A binder for this site has to pair with the exposed edge of a β-strand, cover the hydrophobic side chains beside it, and accommodate the charges around the rim. The target is a LacI family DNA-binding transcriptional regulator from Chloroflexota, and the binder is an 82-residue minibinder. All structures and binding changes described here are computed, not measured.

Target sequence: MVPENKKRAVTQQDVADAAGVSRGIVSYVINNGPRDVAPETRQRVLAAIRDLGYQPNKNAQRLKLGSEQAGSSLGIIAGGESFNVLERPYYDTILAGLFEEAHRLGQEVRFFSFFDALTDPVFFNNNIHADEISGLVLVLPALFPATEDFQEILDKIAERIPNVVCLEEPIRDWPTVVFDRAAAARLAVGHLISLGHQHIAYLSIEDERLTGYRQSLLDHGLSYDPQLVLATDEADVFESTYQSTVEIIGMHPRPTAIFAANDERAISAMAALHDRGLRVPEDVAIVSIDNIGIAGMIRPGLTTVDVPKKRMAAYALQVLMMQKQFQNRQAASVVLPVQLVVRDSCGARVRRVGLS

Starting binder: MTFPAPVGDDPNRIQIVLAGMKPTDRALRIVERFLRMVRRYQGGLIQVSILFEGDEEPSVIYSSDLEELLEKLRELFRRKMS

Modelled complex:
Amino acid sequence: MVPENKKRAVTQQDVADAAGVSRGIVSYVINNGPRDVAPETRQRVLAAIRDLGYQPNKNAQRLKLGSEQAGSSLGIIAGGESFNVLERPYYDTILAGLFEEAHRLGQEVRFFSFFDALTDPVFFNNNIHADEISGLVLVLPALFPATEDFQEILDKIAERIPNVVCLEEPIRDWPTVVFDRAAAARLAVGHLISLGHQHIAYLSIEDERLTGYRQSLLDHGLSYDPQLVLATDEADVFESTYQSTVEIIGMHPRPTAIFAANDERAISAMAALHDRGLRVPEDVAIVSIDNIGIAGMIRPGLTTVDVPKKRMAAYALQVLMMQKQFQNRQAASVVLPVQLVVRDSCGARVRRVGLS
Amino acid sequence: MTFPAPVGDDPNRIQIVLAGMKPTDRALRIVERFLRMVRRYQGGLIQVSILFEGDEEPSVIYSSDLEELLEKLRELFRRKMS
């Protein structure tokens, strides 16, 4: 009978044997230290680490600490290219909320990373383990690649991590915290319709906001015109939205109002209108979704649907903590309500003054 | 591609992995803002691994002292921008 090597801790020597190298070379690869390790040798070592499930430093740490430290430690993985999330004000607020709520709950963030790191077997096996973290937050999982390699990564996460929560969009059967995107769009578009607009363009994102835009038009007896829905590009939000707004400006008849899927798109649209000598709200009214910090600082002030970003982050950790406490992987998903914040970009405040 | 294990045995350490960025002044300011936010809520060692566009290996900095970490970050970006 052959012993099952994976029932005992995998050692650096086990990796060395599998890769056909010395233990010293394994140590160099793991610690990013070797100056002269050939690329082919490095790849054999990385493959052996992945295949064996080797966890650097974990055996010593696990013996010293046991599983109690992992019970207060969390990981955060964001979908998409690693820098895009940090540079966007919406997600900057979400991430700050996650760290703030973790601190309040006595939880420590063990790692913050992006998809690319999950493909590195040293990072993955060192961090994606129940002895290292008790819970994992997945931000924007829809931006994770839809490949067989990524599905295998998700399978391993499901096998290894008892508590997982998603923010913004669901993946697998994990509990999710989102805001009601269709309701947000209905509020924004409904507001423009209540002000008398009938010819409303949409600077779009492909999601439930389109459903809300269409529903609001139909509920008010207006026709849906797909030519008024203009695509934008997540790879370059400002430039693609600017060009789509230039297209709107050139329409005959020109739309009297724009619903932008988010504040970043609204800001780009305002720039395009300004560069073409058009005034907001007098020539074209604008409403959007997010309520990022500068929405109240620009002029005109941006009328937008408030997304409770920090509350969403707090609920995500509270859902995660409830899973831990009750050992219930079916913890409820949460859909947060939204509210319209009326400023000047829509034109409503031209005839109304005061705080009523 | 390899993101090395955290340095040392600090049980309160955080490993931050960033990829897909160009070494610009804007990127530096964004990372500094993020690290200041992290330190606001969490002490201990911060290790940052950055894979800049076009590099084959990540650049790694770490410190338990925020200002020392930010100095290392600025030096790293200066080197990459030159």

In the starting model, the binder's first strand pairs with target Arg110 and Phe112. Its first helix lies across target Leu86, Ala96 and Phe99, while its N-terminal loop reaches target Ala117 and Asp120. Each step modifies the current lead, the best design so far, and only improvements carry forward.

## Step 1: Position 21

Met21→Ile is expected to reduce affinity. Binder Met21 sits in a loop with no steady target contact. With the β-branched isoleucine, the binder adopts another pose, placing this residue against target Phe326 and Gln330 in the C-terminal region. No lost Met21 contact explains the decline.

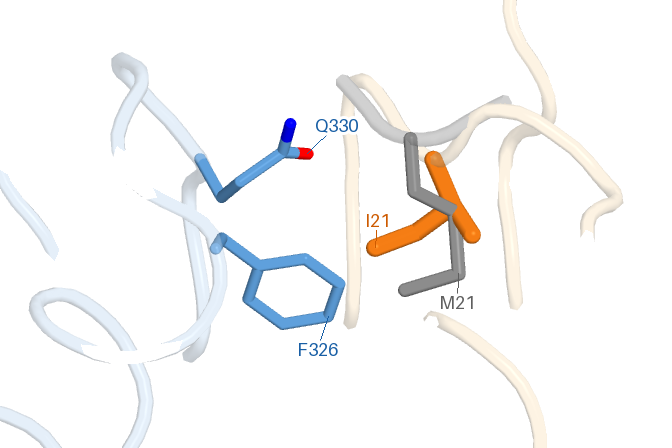
Met21→Ile near target Phe326 and Gln330, with the old binder overlaid on the new pose (old side chain gray, new orange, target blue). Throughout, dashed lines are the polar contacts of just the one model drawn; a bond that most other predictions lack is treated as absent in the text.

## Step 2: Positions 2, 17 and 34

Thr2→Met + Val17→Gln + Phe34→Trp is expected to lower affinity. The binder relocates, and its residue 2 leaves target Val122. Strand residue 17 trades backbone pairing with target Phe112 for Ser333, while helix residue 34 moves from target Leu86, Phe99 and Phe112 to Met322 and Val334. A polar glutamine or bulky tryptophan may suit the original surface poorly, but their effects cannot be separated.

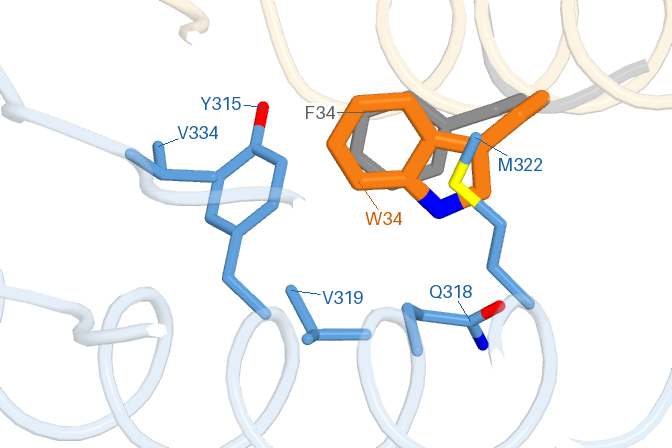
Phe34→Trp with target Tyr315, Gln318, Val319, Met322 and Val334, the old binder overlaid on the new pose.

## Step 3: Positions 5, 20 and 57

Ala5→Phe + Gly20→Ala + Glu57→Lys leaves predicted affinity about the same. These binder loop positions originally have little or no target contact. The pose changes, but Phe5 and Lys57 find no steady partner and Ala20 only grazes target Gln330.

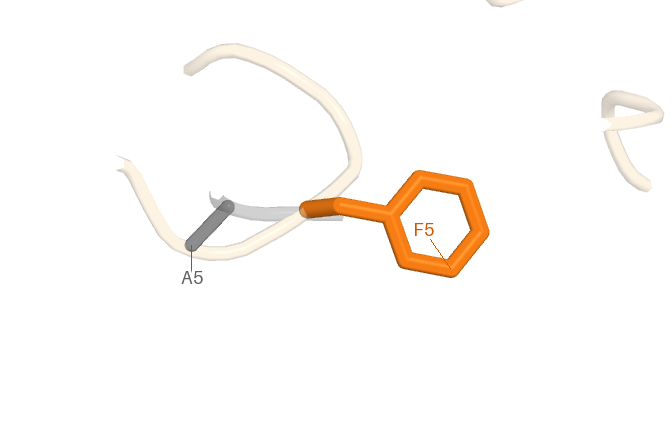
Ala5→Phe, with the old binder overlaid on the new pose and no target residue close enough to draw.

## Step 4: Positions 18, 34 and 37

With Leu18→Phe + Phe34→Gln + Met37→Phe, affinity is expected to fall sharply. The original binder residues together cover target Leu86, Ala96, Phe99, Phe112 and Phe114. In the new pose, Phe18 meets target Ala332, Phe37 meets target Tyr315 and Gln318, and Gln34 makes only glancing contact. Putting a polar amide into this hydrophobic cluster is a plausible cost.

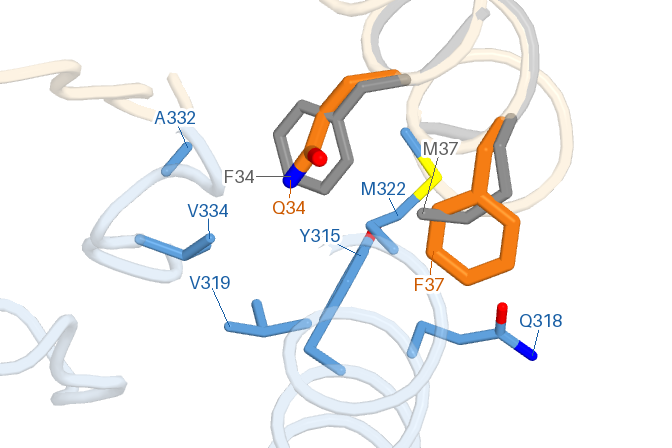
Phe34→Gln and Met37→Phe with target Tyr315, Gln318, Val319, Met322, Ala332 and Val334, the old binder overlaid on the new pose.

## Step 5: Position 26

Arg26→Leu is expected to reduce affinity. On the binder's helix, Arg26 forms a salt bridge with target Glu87. Leucine cannot replace that charge pairing and has no steady partner in the different pose that results. The lost bridge may contribute, though one replacement cannot show that it is essential.

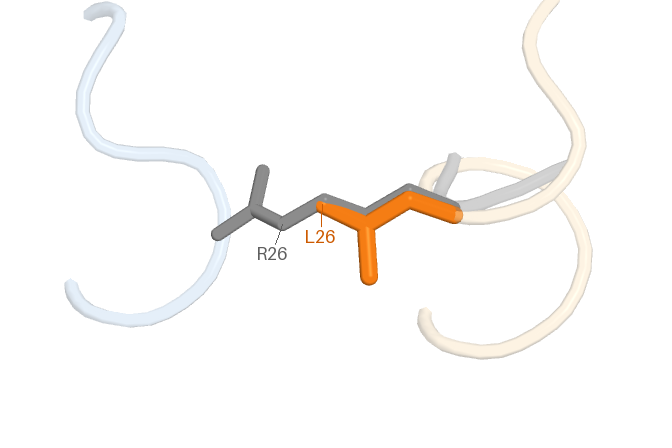
Arg26→Leu, with the old binder overlaid on the new pose and no target residue within drawing range.

## Step 6: Positions 13, 26 and 34

Little change in affinity is expected from Arg13→Glu + Arg26→His + Phe34→Ile. Binder Glu13 removes a like-charge encounter with target Arg110 but hardly contacts it. His26 swaps the salt bridge for packing on target Phe83, and the smaller Ile34 retains only target Leu86. Elsewhere, binder Met37 gains target Leu95 while binder Ile16 loses Phe112. Gains and losses may cancel, and the bridge appears dispensable in this combination.

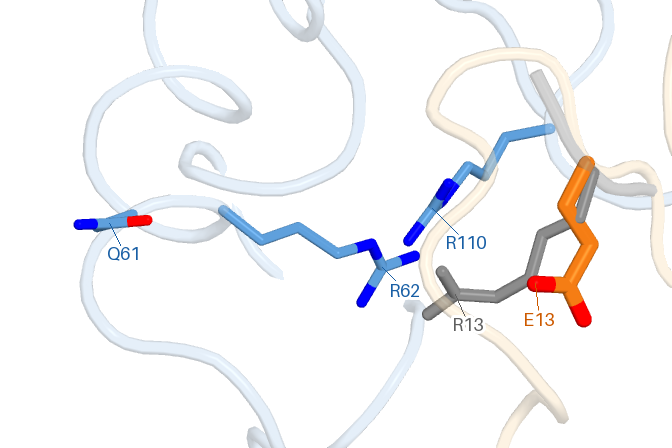
Arg13→Glu with target Gln61, Arg62 and Arg110.

## Step 7: Position 18

Leu18→Gln is expected to weaken binding. From the binder's strand, Leu18 packs against target Leu86, Phe112 and Phe114. Glutamine instead hydrogen-bonds to the backbone of target Gln330 and Ala332 in another pose. The original nonpolar patch probably offers an amide too little to repay its loss of water.

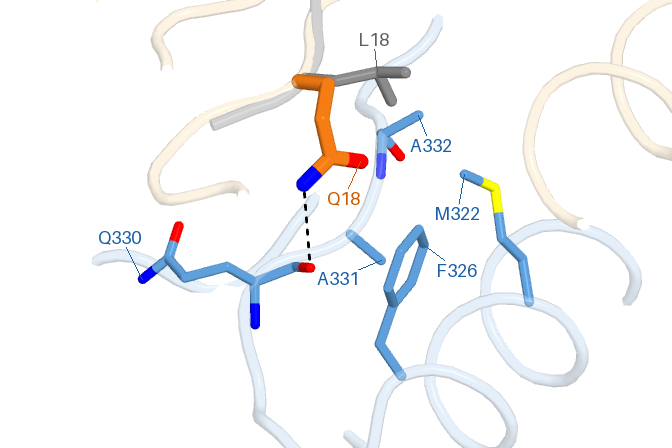
Leu18→Gln with target Met322, Phe326, Gln330, Ala331 and Ala332, the old binder overlaid on the new pose.

## Step 8: Position 11

Reduced affinity is expected for Pro11→Ile. The backbone of binder Pro11 hydrogen-bonds to target Arg110, whereas Ile11 has no steady contact. The pose shifts, and binder Pro4 also loses target Asn32. Proline's rigidity may hold the loop in position ahead of the strand.

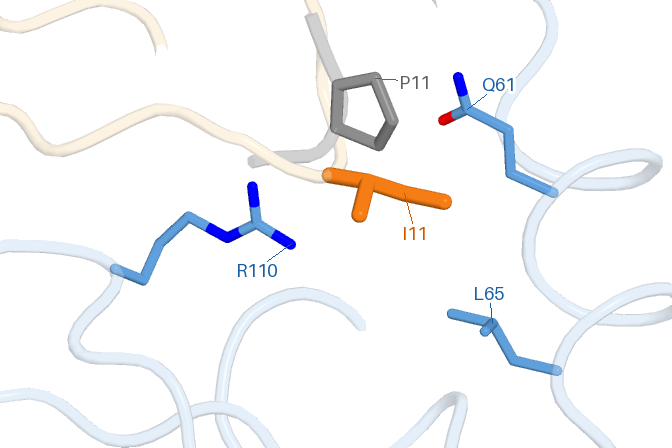
Pro11→Ile with target Gln61, Leu65 and Arg110, the old binder overlaid on the new pose.

## Step 9: Positions 30, 41 and 57

Ile30→Arg + Tyr41→Ser + Glu57→Ala is expected to reduce affinity greatly. Binder Ile30 packs on target Leu86 and Glu87, which arginine only brushes in the shifted pose. Ser41 keeps target Phe99 and the backbone hydrogen bond to His103, but loses tyrosine's packing on Glu100 and His103. Binder residue 57 has little contact to lose, so poorer helix packing is the likelier cause.

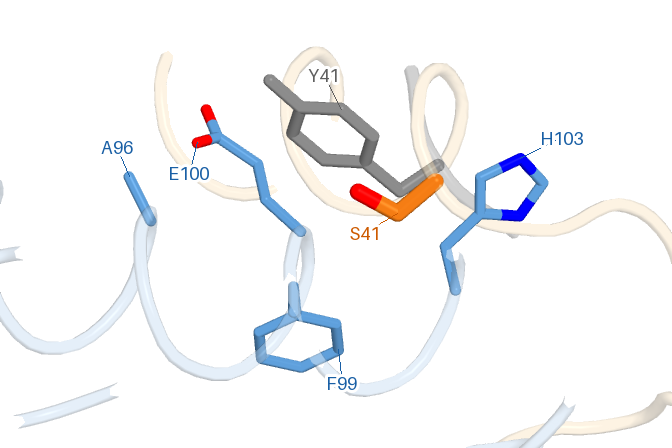
Tyr41→Ser with target Ala96, Phe99, Glu100 and His103.

## Step 10: Positions 10, 18 and 34

Asp10→Gly + Leu18→Phe + Phe34→Tyr has a roughly neutral predicted effect on affinity. Binder residue 10 loses a marginal contact with target Arg110. Both new rings leave the Leu86 patch for target Ala331 and Ala332, with Tyr34 also packing on Met322 and hydrogen-bonding to the Ala332 backbone. Because the pose differs, this tie says little about their fit at the original site.

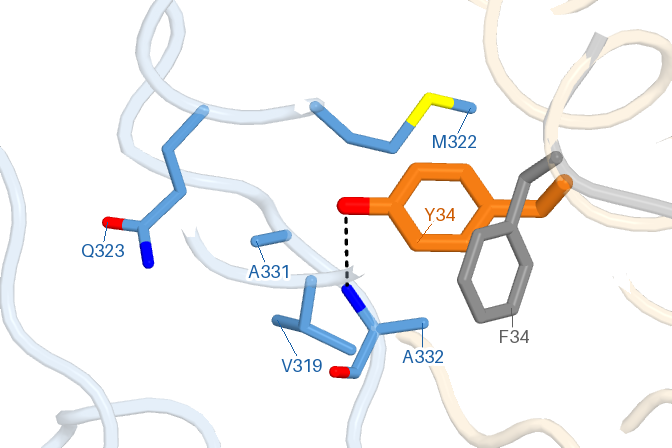
Phe34→Tyr with target Val319, Met322, Gln323, Ala331 and Ala332, the old binder overlaid on the new pose.

## Step 11: Position 3

For Phe3→Pro, the expectation is lower affinity. Binder Phe3 packs on target Ala117 and Asp120 and makes a backbone hydrogen bond to Asp120. Proline, lacking both the aromatic ring and a backbone NH, keeps none of this, and the pose changes. This loop position may act as an anchor.

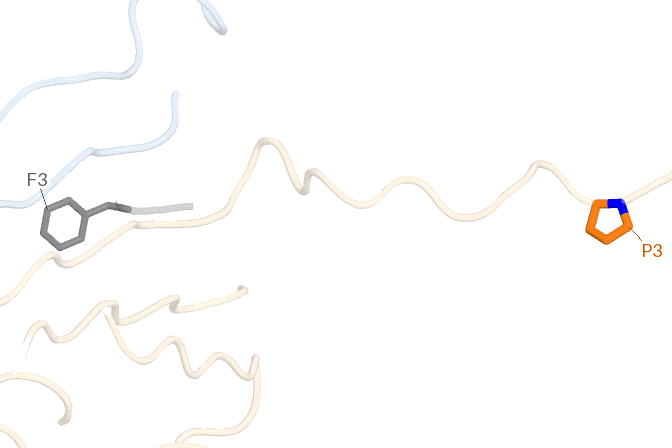
Phe3→Pro, with the old binder overlaid on the new pose and no target residue near enough to show.

## Step 12: Positions 5, 14 and 30

A large loss of affinity is expected from Ala5→Thr + Ile14→Leu + Ile30→Ala. Binder Ile14 packs on target Phe99, Val109, Arg110 and Phe111, but Leu14 is displaced to target Tyr315, Leu336 and Pro337. Ala30 leaves the target's Leu86 patch, and Thr5 has no steady contact. Losing β-branching in the strand and hydrophobic bulk in the helix could both matter.

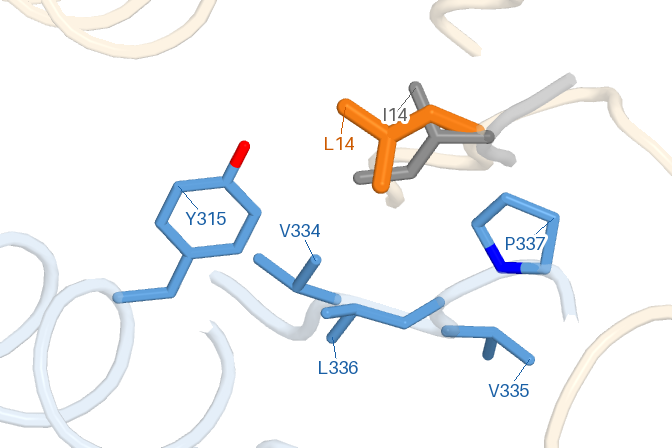
Ile14→Leu with target Tyr315, Val334, Val335, Leu336 and Pro337, the old binder overlaid on the new pose.

## Step 13: Positions 21, 26 and 57

Met21→Gln + Arg26→Ala + Glu57→Gln is expected to leave affinity essentially unchanged. In a different pose, binder Gln21 skims target Phe326 and Gln330, while Ala26 and Gln57 have no steady contacts. The bridge to target Glu87 again disappears without a net penalty, so its loss alone is an incomplete explanation for step 5.

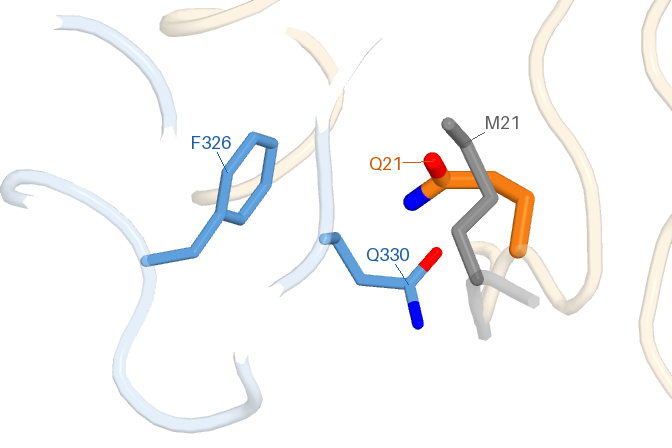
Met21→Gln with target Phe326 and Gln330, the old binder overlaid on the new pose.

## Step 14: Position 27

Ala27→Ser is expected to enhance affinity, and this variant becomes the current lead. Neither side chain at this binder helix position steadily touches the target, although binder Met37 gains packing on target Leu95. The helix may settle slightly differently, but the contacts do not establish how serine helps.

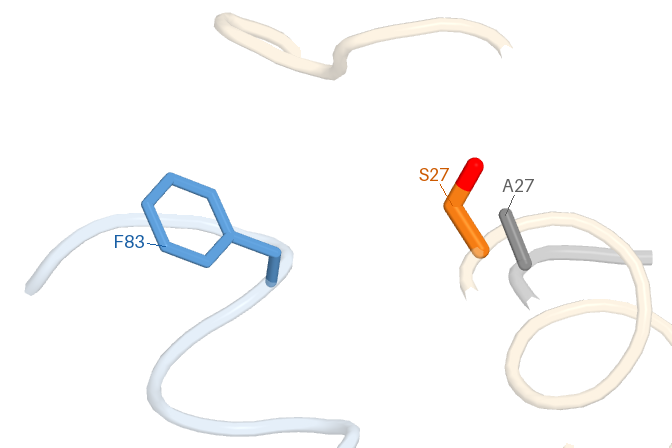
Ala27→Ser with target Phe83.

## Step 15: Positions 15, 30 and 34

Gln15→Arg + Ile30→Phe + Phe34→Lys is expected to cut affinity severely, and no reliable pose emerges. In the current lead, binder Gln15 pairs with the target strand and hydrogen-bonds to target Asn127, while Ile30 and Phe34 cover target Leu86. Arginine near target Arg110, a bulkier ring and a lysine facing hydrophobic surface are all possible liabilities.

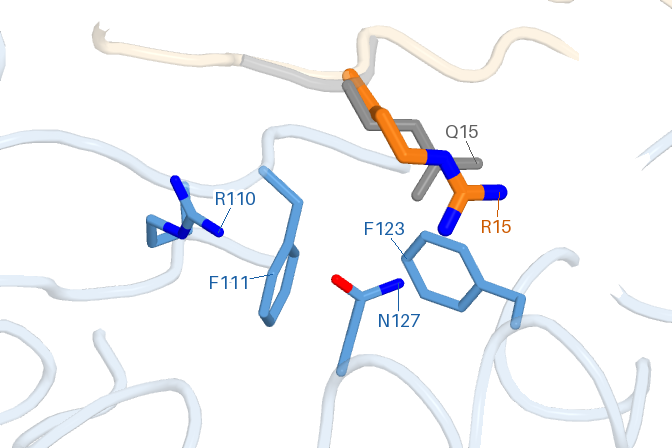
Gln15→Arg with target Arg110, Phe111, Phe123 and Asn127, the variant overlaid on the earlier design's pose.

## Step 16: Positions 14, 15 and 21

Affinity is expected to drop steeply with Ile14→Leu + Gln15→Leu + Met21→Glu. The binder's strand abandons target Arg110 and Phe112 and pairs with Val335 through Leu15. Binder Leu14 packs on target Val334, Leu336 and Pro337, and Glu21 on Phe326. Leucine cannot reproduce glutamine's side-chain hydrogen bonding, and Leu14 again accompanies a large loss, though neither is tested alone.

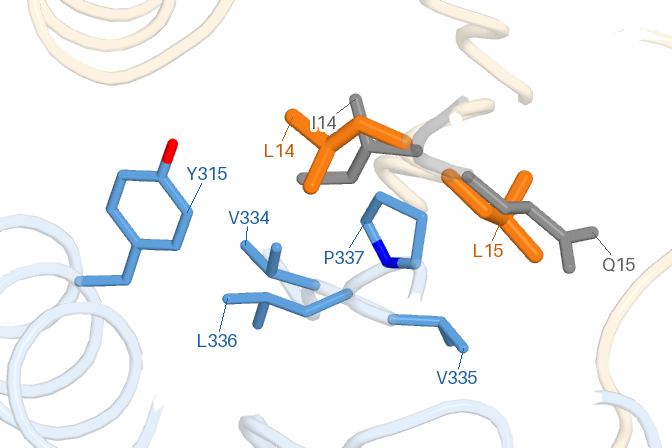
Ile14→Leu and Gln15→Leu with target Tyr315, Val334, Val335, Leu336 and Pro337, the old binder overlaid on the new pose.

## Step 17: Positions 3, 12 and 28

Phe3→Trp + Asn12→Arg + Leu28→Ala is expected to enhance affinity, making this the current lead. Binder Trp3 keeps phenylalanine's contacts and extends to target Phe123, which binder Gln15 relinquishes. Arg12 turns a fleeting contact with target Glu108 into a salt bridge, and binder Thr2 gains packing on target Asp120. Binder residue 28 has no steady target contact in either form. The larger ring and the charge pair are both plausible contributors.

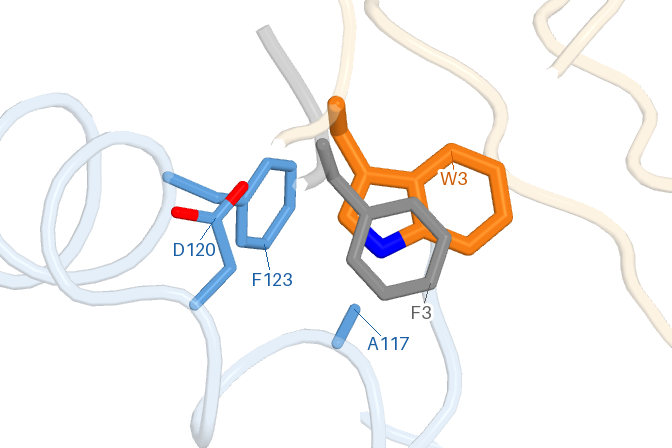
Phe3→Trp with target Ala117, Asp120 and Phe123.

## What the target wants

The best design carries Phe3→Trp + Asn12→Arg + Ala27→Ser + Leu28→Ala. It has a confidently modelled interface and is expected to bind far more strongly than the starting design.

Final binder: MTWPAPVGDDPRRIQIVLAGMKPTDRSARIVERFLRMVRRYQGGLIQVSILFEGDEEPSVIYSSDLEELLEKLRELFRRKMS

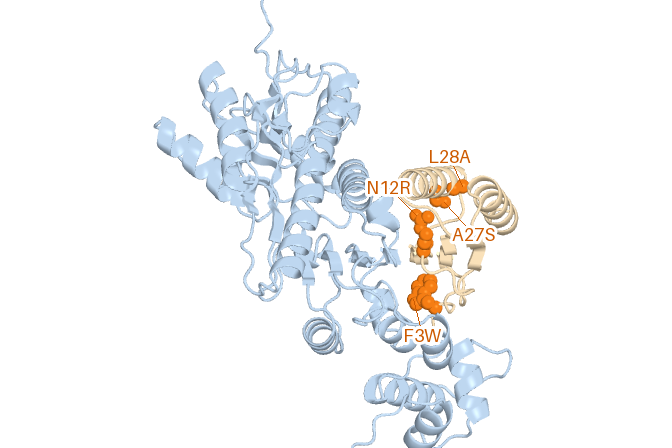
The final complex, with the target pale blue, the binder pale orange and side chains that differ from the start as orange spheres.

The predictions favor a binder strand paired with target Arg110 and Phe112, carrying Ile14, Val17 and Leu18 for packing and Gln15 for hydrogen bonding to target Asn127. Beside it, binder helix residues Ile30, Phe34, Met37, Val38 and Tyr41 supply hydrophobic cover from target Leu86 to Phe99. Much of this evidence comes from combined substitutions, so individual requirements remain uncertain.

At the edges, the predictions favor a large aromatic at binder position 3, proline at 11 and serine at 27, the last for unclear reasons. Binder Arg12, Arg26 and Arg33 complement target Glu108, Glu87 and Asp92, although Arg26 can be replaced in some combinations.

The changes to avoid, on these predictions, are isoleucine at binder position 11 or 21, proline at 3, leucine at 26 and glutamine at 18. Combinations that replace Ile14 or Ile30, or put glutamine or lysine at 34, fare especially poorly. New contacts with the target's C-terminal region never accompany a predicted improvement, whereas both gains preserve the original pose.